# Substitutions in a nanobody against a mouse UPAR/Ly6 domain

The target is the UPAR/Ly6 domain of mouse phospholipase A2 inhibitor and Ly6/PLAUR domain-containing protein.

Target sequence: LTCEVCKGSGHTCSGKMKTCEDGKDACVVLVSESSTKGRKSVNTFKACMKYKDCYSGFVSTTMTPSDYMVSNAHCCQSDGCNSGSVPPPLN

Starting nanobody, numbered sequentially along the chain: QLQLVESGGGLVQAGGSMRLSCAASGFSGIYYMGWHRQAPGKQRELVAKIIMVMPTYDDSVKGRFTISRDNTKNTVYLQMNSLKVEDTAVYYCAAATIRNGRLLLYWGQGTQVTVSS

A model of the two together, with the target as the first chain:
């Protein structure tokens, strides 16, 4: 299995295709928006991972009264399937 | 049932290092794991988190703390280096799972970290 691997600020990132290590049978693309102490950050991450640990979908949570996290992710199991982006989390 | 147990806290001199562990049991899948801390008289604040495999850090600990996760043991670690007196707090493990379309957040009981000058 080959996946795109990158980490970047914003709603997308680009990187090289990497062959996954043994036991990593999925590709992921994750976009996460966090707010801590009133500062927002958005990051995109693409990697190999275990499919059983990979959740596709939108989630949001409040960690403390002033901190939140929202994310959207797509998990897939074909070569290069994480090359696109997911919509940014809107909440 | 679902449980988070922190360990590794204690007393350390400024400039020193300490490693915290948090073991999760009873979870069928963990979307999020993280460390928060609460100093006396202050609100609980985020220290570091992992969303699936992506780590992020509060600016106050970047370069000094490293969060890591061992999915085979459902355990998250916080390696704390170059500790400052300001890092003194109770450190709480947090984990979140998704069940029936809902995000469920769980907290540990906390472990004390005291940094002396």
């Amino acid at each position: 299995l080959t996946c795109e691997v990158c980490k970047g600020s914003g709603h997308t990132c680009s990187g090289k295709m990497k062959t996954c290590e043994d036991g990593k049978d999925a590709c992921v693309v994750l976009v996460s928006e966090s707010s801590t102490k009133g500062r927002k950050s958005v990051n995109t991450f693409k990697a190999c991972m275990k499919y059983k640990d990979c959740y596709s979908g939108f989630v949001s949570t409040t960690m403390t009264p002033s901190d939140y996290m929202v994310s959207n992710a797509h998990c897939c199991q074909s070569d290069g399937c994480n090359s696109g982006s997911v919509p940014p989390p809107l909440n | 049932q679902l449980q988070l147990v922190e360990s590794g806290g204690g007393l350390v001199q400024a400039g020193g290092s300490m490693r915290l562990s948090c073991a999760a049991s009873g979870f069928s899948g963990i979307y999020y794991m993280g460390w928060h801390r609460q100093a006396p008289g202050k609100q609980r604040e985020l220290v570091a988190k992992i969303i699936m495999v992506m780590p992020t850090y509060d600016d106050s600990v970047k370069g000094r703390f490293t969060i890591s996760r061992d999915n085979t043991k459902n355990t998250v670690y916080l390696q704390m280096n170059s500790l400052k007196v300001e890092d003194t707090a109770v450190y709480y493990c947090a984990a979140a799972t998704i069940r029936n379309g809902r995000l469920l957040l769980y907290w540990g009981q906390g472990t004390q970290v005291t940094v002396s000058s």

Every structure and outcome here is a computed prediction, not a laboratory measurement.

## 1. Y31F, V53G, T97I and I98P

In the starting design, our first reference, the binder's Tyr31 and Ile98 rest on target Tyr55 and Val59, with Tyr31 also hydrogen-bonding to target Ser71. Binder Val53 meets target Phe45 and Met49, while Thr97 has no stable contact. Is predicted binding better after these four substitutions, or not?

Not better; about the same. Phe31 loses the hydrogen bond, Pro98 keeps only target Tyr55, and Gly53 grazes target Phe45. A new backbone hydrogen bond between binder Gly101 and target Ser60 may offset the losses.

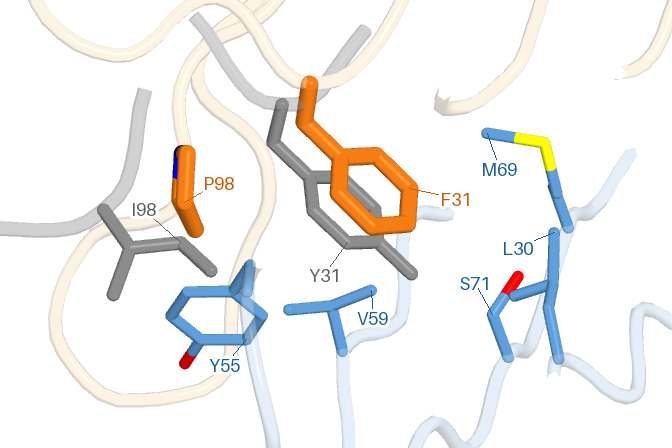
Y31F and I98P, with old side chains in gray and new ones in orange, beside target Tyr55, Val59 and Ser71 in blue. Throughout, dashed lines are the polar contacts of just the one model drawn; the text goes by what most predictions agree on, which may be fewer bonds.

## 2. K49E, M54V and I98A

In the binder's CDR2, Lys49 hydrogen-bonds to target Ser34 and Met54 lies against target Leu30 and Phe45. In CDR3, Ile98 covers target Tyr55 and Val59. Keep or toss these substitutions?

Toss; predicted binding worsens. Val54 retains both partners, but Glu49 loses the hydrogen bond and Ala98 no longer reaches target Val59. Shortening residue 49 and reversing its charge may be costly, though that substitution is not tested alone.

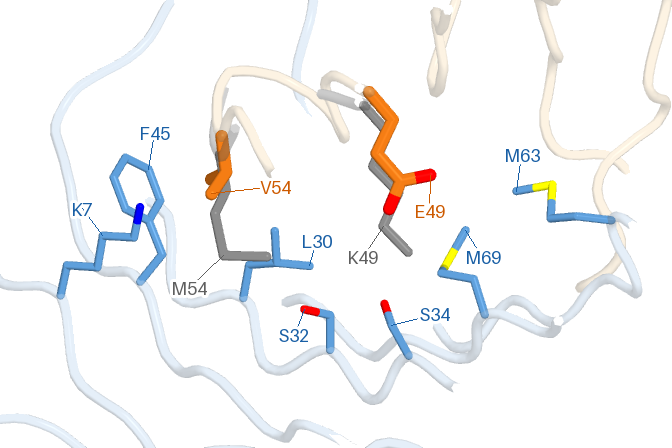
M54V and K49E near target Leu30, Ser34 and Phe45.

## 3. D58Y and L103Q

Binder Asp58 has no regular partner, while Leu103 in CDR3 leans on target Thr61. Does this variant weaken or strengthen the modelled association?

It weakens it, and the binder can no longer be placed reliably. With no new contacts to read, we can only suspect that polar glutamine suits the surface around target Thr61 less well than leucine does.

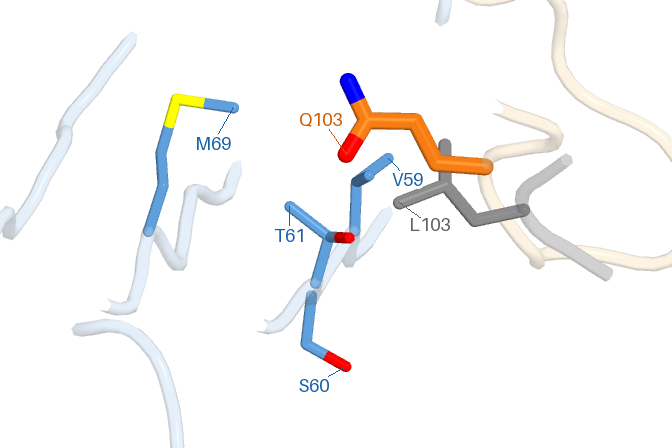
L103Q with target Val59, Ser60, Thr61 and Met69.

## 4. Y31F, I51L and R99H

Binder Tyr31, in CDR1, touches target Tyr55 and Val59 and bonds to Ser71. Binder Ile51 sits on target Leu30 and Met69, and Arg99 makes no lasting contact. Are these substitutions expected to increase affinity?

Yes, an increase is expected, and this variant becomes the reference. Phe31 now lies against target Asp53, Cys54 and Tyr55, and binder Ile30 gains a backbone hydrogen bond to that aspartate. Leu51 keeps the same partners and His99 has none. Losing the hydroxyl may let the ring settle differently, although Y31F brings no gain among the substitutions of variant 1.

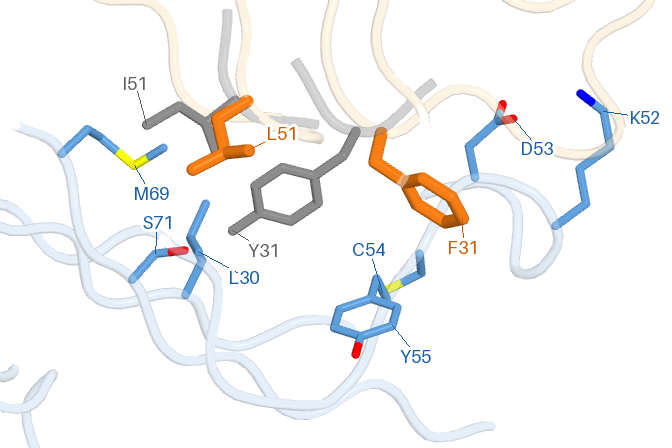
Y31F and I51L among target Leu30, Asp53, Cys54, Tyr55 and Met69.

## 5. V53L and I98P

In the new reference, binder Val53 contacts target Phe45, Ala47 and Met49, and binder Ile98 still covers target Tyr55 and Val59. How would you describe the impact of this pair on predicted binding?

Negligible, most likely. Leu53 holds target Phe45 and Met49, and Pro98 keeps both of isoleucine's partners. These hydrophobic patches seem to accept either nonpolar replacement.

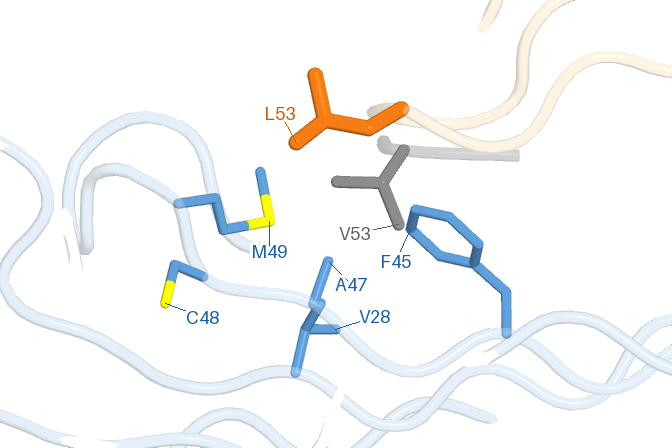
V53L beside target Phe45, Ala47 and Met49.

## 6. I30H, M54D, I98Y and R102L

Binder Met54 nestles among target Leu30, Ser32, Asn43, Thr44 and Phe45. The binder's Ile30 bonds to target Asp53, its Ile98 meets target Tyr55 and Val59, and its Arg102 brushes target Ser60. Is predicted binding better after these substitutions, or not?

It is far worse, with no dependable placement of the binder. A plausible cause is Asp54, which would bring a charge onto a partly hydrophobic sheet, but the other substitutions may share the blame.

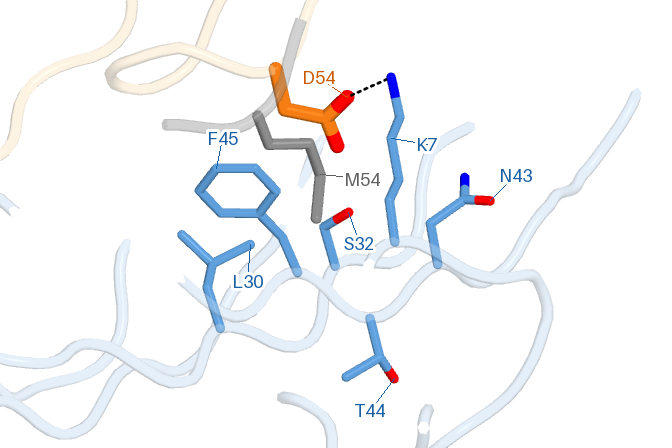
M54D with target Leu30, Ser32, Asn43 and Phe45.

## 7. G29S, V53G, T97V and I98P

Binder Gly29 skims target Lys52 and Asp53, and binder Thr97 has no stable contact. The binder's Val53 and Ile98 cover the patches around target Phe45 and Tyr55, respectively. Keep or toss?

Toss; modelled binding worsens. Ser29 and Val97 add no contact, Gly53 scarcely reaches target Phe45, and Pro98 retains only target Tyr55. Removing the side chain at 53 probably sacrifices useful packing, though variant 1 absorbs that loss in another setting.

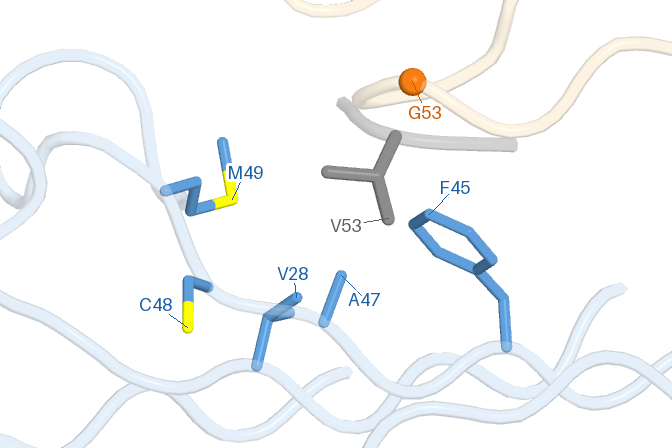
V53G beside target Phe45, Ala47 and Met49.

## 8. G29R, I30T and F31Y

All three positions lie in CDR1. Gly29 is close to target Lys52, the Ile30 backbone bonds to target Asp53, and Phe31 rests on target Asp53, Cys54 and Tyr55. Does this variant weaken or strengthen the predicted association?

It weakens it. Arg29 bonds to the backbone of target Lys52 and Tyr31 regains target Ser71, but Thr30 loses contact and the salt bridge from binder Glu45 to target Lys37 disappears. The new hydrogen bonds apparently do not repay the losses.

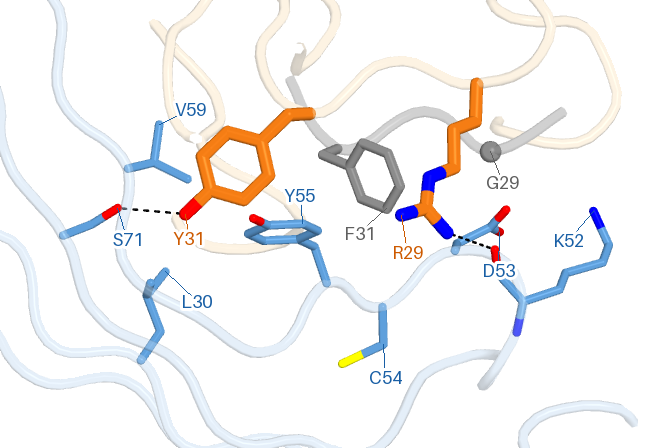
F31Y and G29R near target Lys52, Asp53, Tyr55 and Ser71.

## 9. S28T, V53L and L105M

Binder Ser28 grazes target Lys52, binder Val53 contacts target Phe45, Ala47 and Met49, and Leu105 in CDR3 has no regular partner. Are these substitutions expected to increase affinity?

No; a decrease is expected. Leu53 keeps target Phe45 and Met49, while Thr28 and Met105 make no stable contact. CDR1 loses its hold on target Asp53 and Cys54, but that also happens harmlessly in variant 5, so the contacts leave the decline unexplained.

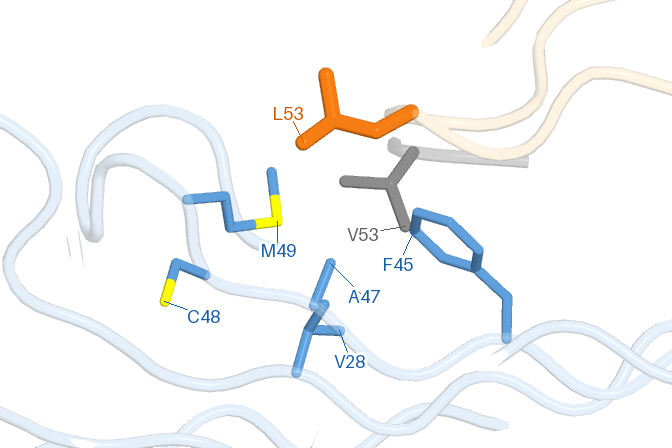
V53L with target Val28, Phe45 and Met49.

## 10. I30T, F31Y and I98P

Binder Ile30 and Phe31 engage the target from Asp53 to Tyr55, and binder Ile98 lies on target Tyr55 and Val59. What impact would you expect on binding?

A negligible one, the prediction suggests. Thr30 loses the backbone bond, Tyr31 bonds to target Ser71, and both Tyr31 and Pro98 touch target Tyr55 and Val59. Binder Leu103 gains a backbone bond to target Thr61, perhaps compensating. Variant 8 shares I30T and F31Y, so their company seems to matter.

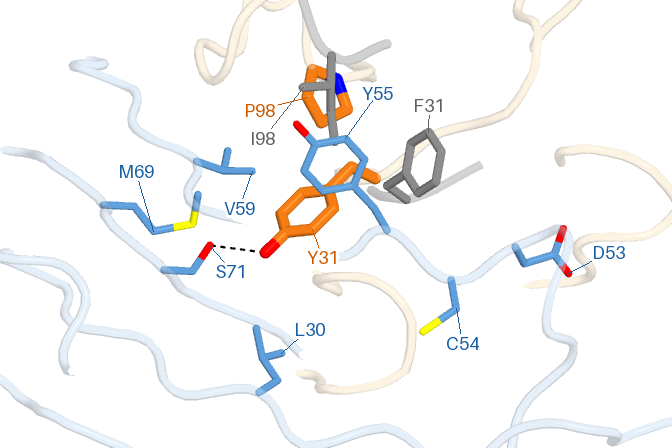
F31Y and I98P near target Tyr55, Val59 and Ser71.

## 11. F31L, M52F and G101Y

Binder Met52 reaches target Leu30, Met49, Cys54 and Tyr55, sharing the last two with binder Phe31. Gly101 in CDR3 pairs its backbone with target Ser60. Is computed binding better after these substitutions, or not?

It is far worse. Leu31 keeps only target Tyr55, Phe52 trades that residue for target Val28 and Ala73, and Tyr101 loses the backbone bond. A rigid ring may fit poorly where methionine can flex, and tyrosine may disturb the loop, but we cannot separate these effects.

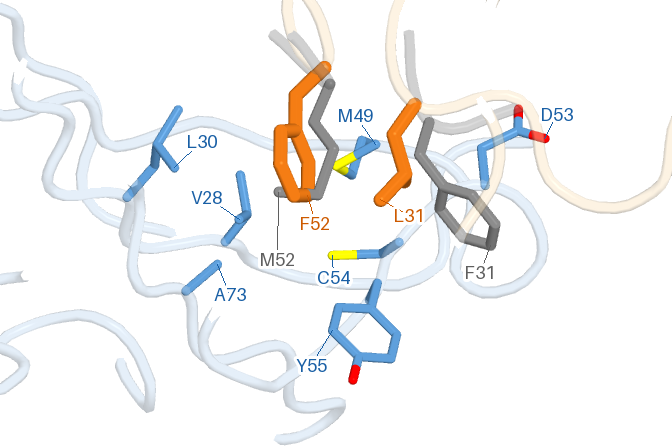
M52F and F31L among target Val28, Leu30, Met49, Tyr55 and Ala73.

## 12. V53L, T56L, I98P and L104I

Binder Val53 and Ile98 occupy the patches around target Phe45 and Tyr55. Neither Thr56 in CDR2 nor Leu104 in CDR3 has a lasting contact. Keep or toss?

Keep; predicted binding improves, and this is now the reference. Leu53 and Pro98 sit as in variant 5, Leu56 reaches target Asn43, and Ile104 has no partner. Since V53L and I98P together are neutral, the gain appears to need T56L, L104I or both. The added packing makes Leu56 the likelier contributor.

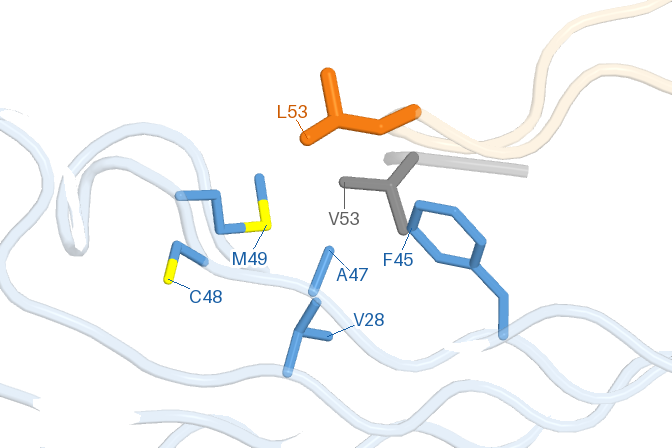
V53L alongside target Phe45, Ala47 and Met49.

## 13. A96G and L105M

In this reference's CDR3, Ala96 has no stable contact and Leu105 rests on target Thr61. Does this variant weaken or strengthen the modelled association?

It strengthens it, and both substitutions join the reference. Gly96 has no partner and Met105 only brushes target Thr61 and Met63, yet binder Phe31 gains target Leu30, Met69 and Ser71. The benefit may be indirect, with the loops settling differently. L105M also appears in the poorer variant 9, so methionine is no assured gain.

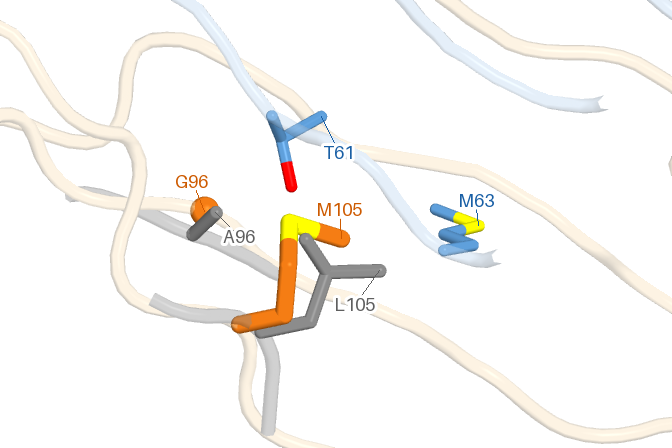
L105M and A96G with target Thr61 and Met63.

## 14. F31H, M54S, P98I and L103H

Binder Phe31 now touches target Leu30, Tyr55, Val59, Met69 and Ser71, and binder Met54 spans target Lys7, Leu30, Asn43 and Phe45. In CDR3, Pro98 meets target Tyr55 and Leu103 covers target Val59, Thr61 and Met69. Are these substitutions expected to increase affinity?

No; a large decrease is expected, and no trustworthy arrangement emerges. Isoleucine serves at 98 in earlier references, so the likelier cause is making three hydrophobic contact residues more polar at once.

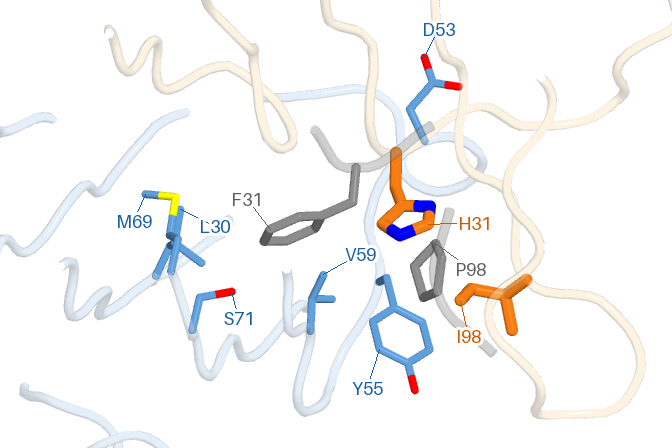
F31H and P98I near target Leu30, Tyr55, Val59 and Met69.

## 15. P55E, G101K, R102N and L103Y

Binder Pro55 bonds through its backbone to target Lys7. In CDR3, Gly101 and Leu103 pair with the backbone of target Ser60, Arg102 grazes it, and the leucine covers target Val59, Thr61 and Met69. How would you describe the impact on predicted binding?

Strongly negative, most likely. Yet the backbone bonds survive, and Asn102 and Tyr103 add hydrogen bonds to target Ser60 and Ser71, respectively. Binder Phe31, however, loses target Leu30, Val59 and Met69. Perhaps the larger Tyr103 crowds it off their shared surface.

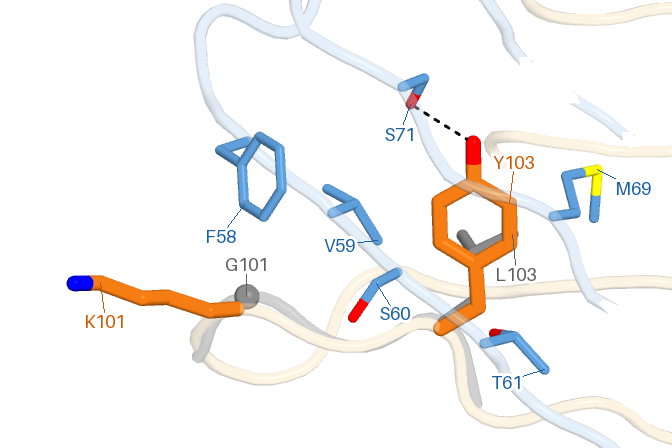
L103Y and G101K beside target Val59, Ser60, Thr61 and Ser71.

## 16. L53I and L56T

Binder Leu53 lies on target Phe45 and Met49, and binder Leu56 on target Asn43. Is predicted binding better after this pair, or not?

It is worse. Ile53 keeps both partners, whereas Thr56 loses contact. Together with variant 12, this suggests that leucine's reach at 56 is useful, although altered branching at 53 could also count.

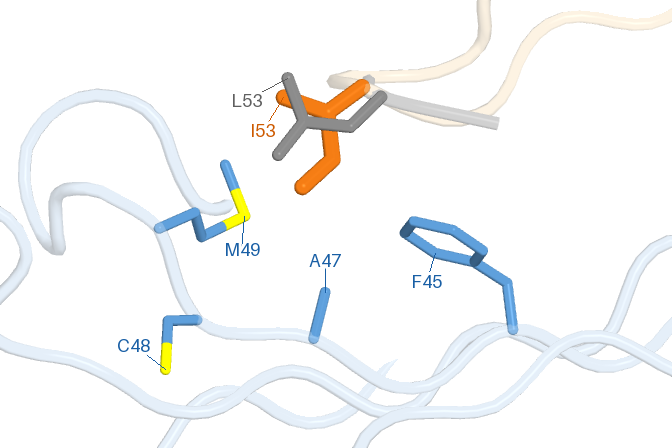
L53I next to target Phe45 and Met49.

## 17. L51M, M52W, P98W and G101I

In CDR2, Leu51 touches target Met69, and Met52 fits among target Leu30, Met49, Cys54 and Tyr55. In CDR3, Pro98 meets target Tyr55 and Gly101 bonds to target Ser60. Keep or toss?

Toss; predicted binding worsens greatly, and the binder's position becomes uncertain. Two tryptophans may be too bulky here. Variant 11 also fares badly with a ring at 52, though neither variant isolates it.

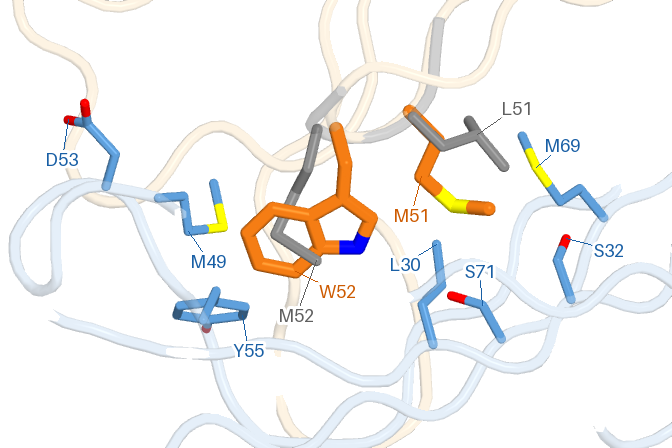
M52W and L51M among target Leu30, Met49, Tyr55 and Met69.

## What this target wants from a binder

The best design is variant 13, predicted to bind far better than the start, with a confidently modelled interface. It carries Y31F, I51L, V53L, T56L, A96G, I98P, R99H, L104I and L105M.

Final sequence: QLQLVESGGGLVQAGGSMRLSCAASGFSGIFYMGWHRQAPGKQRELVAKILMLMPLYDDSVKGRFTISRDNTKNTVYLQMNSLKVEDTAVYYCAAGTPHNGRLIMYWGQGTQVTVSS

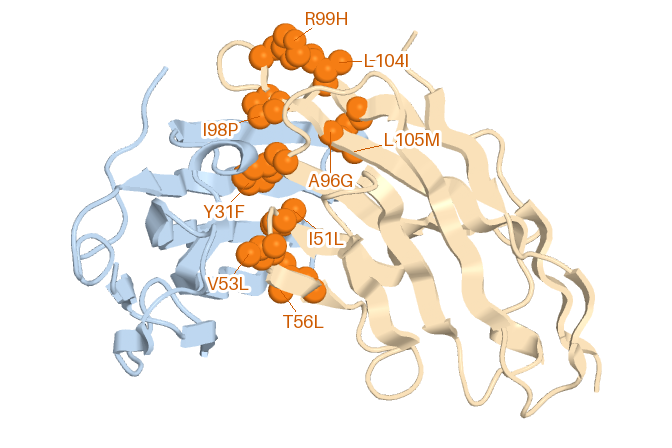
The final complex, with the target in pale blue, the binder in pale orange and side chains that differ from the start as orange spheres.

The predictions favor moderately sized hydrophobic side chains across the target's sheet. Binder Phe31 and flexible Met52 share target Leu30 and Tyr55, binder Leu53 and Met54 cover target Phe45, and binder Leu56 extends to target Asn43. In CDR3, Leu103 suits target Val59, Thr61 and Met69, while position 98 accepts proline or isoleucine. Around this core, the favored design keeps binder Lys49 bonded to target Ser34, binder Glu45 paired with target Lys37, and the backbones of binder Gly101 and Leu103 bonded to target Ser60.

Because the substitutions come in groups, the warnings are inferences. The predictions disfavor polar replacements at binder positions 54 and 103, glutamate at 49, leucine or histidine at 31, aromatic rings at 52 and large side chains at 101. They also tend to favor preserving hydrophobic packing over adding hydrogen bonds at its expense.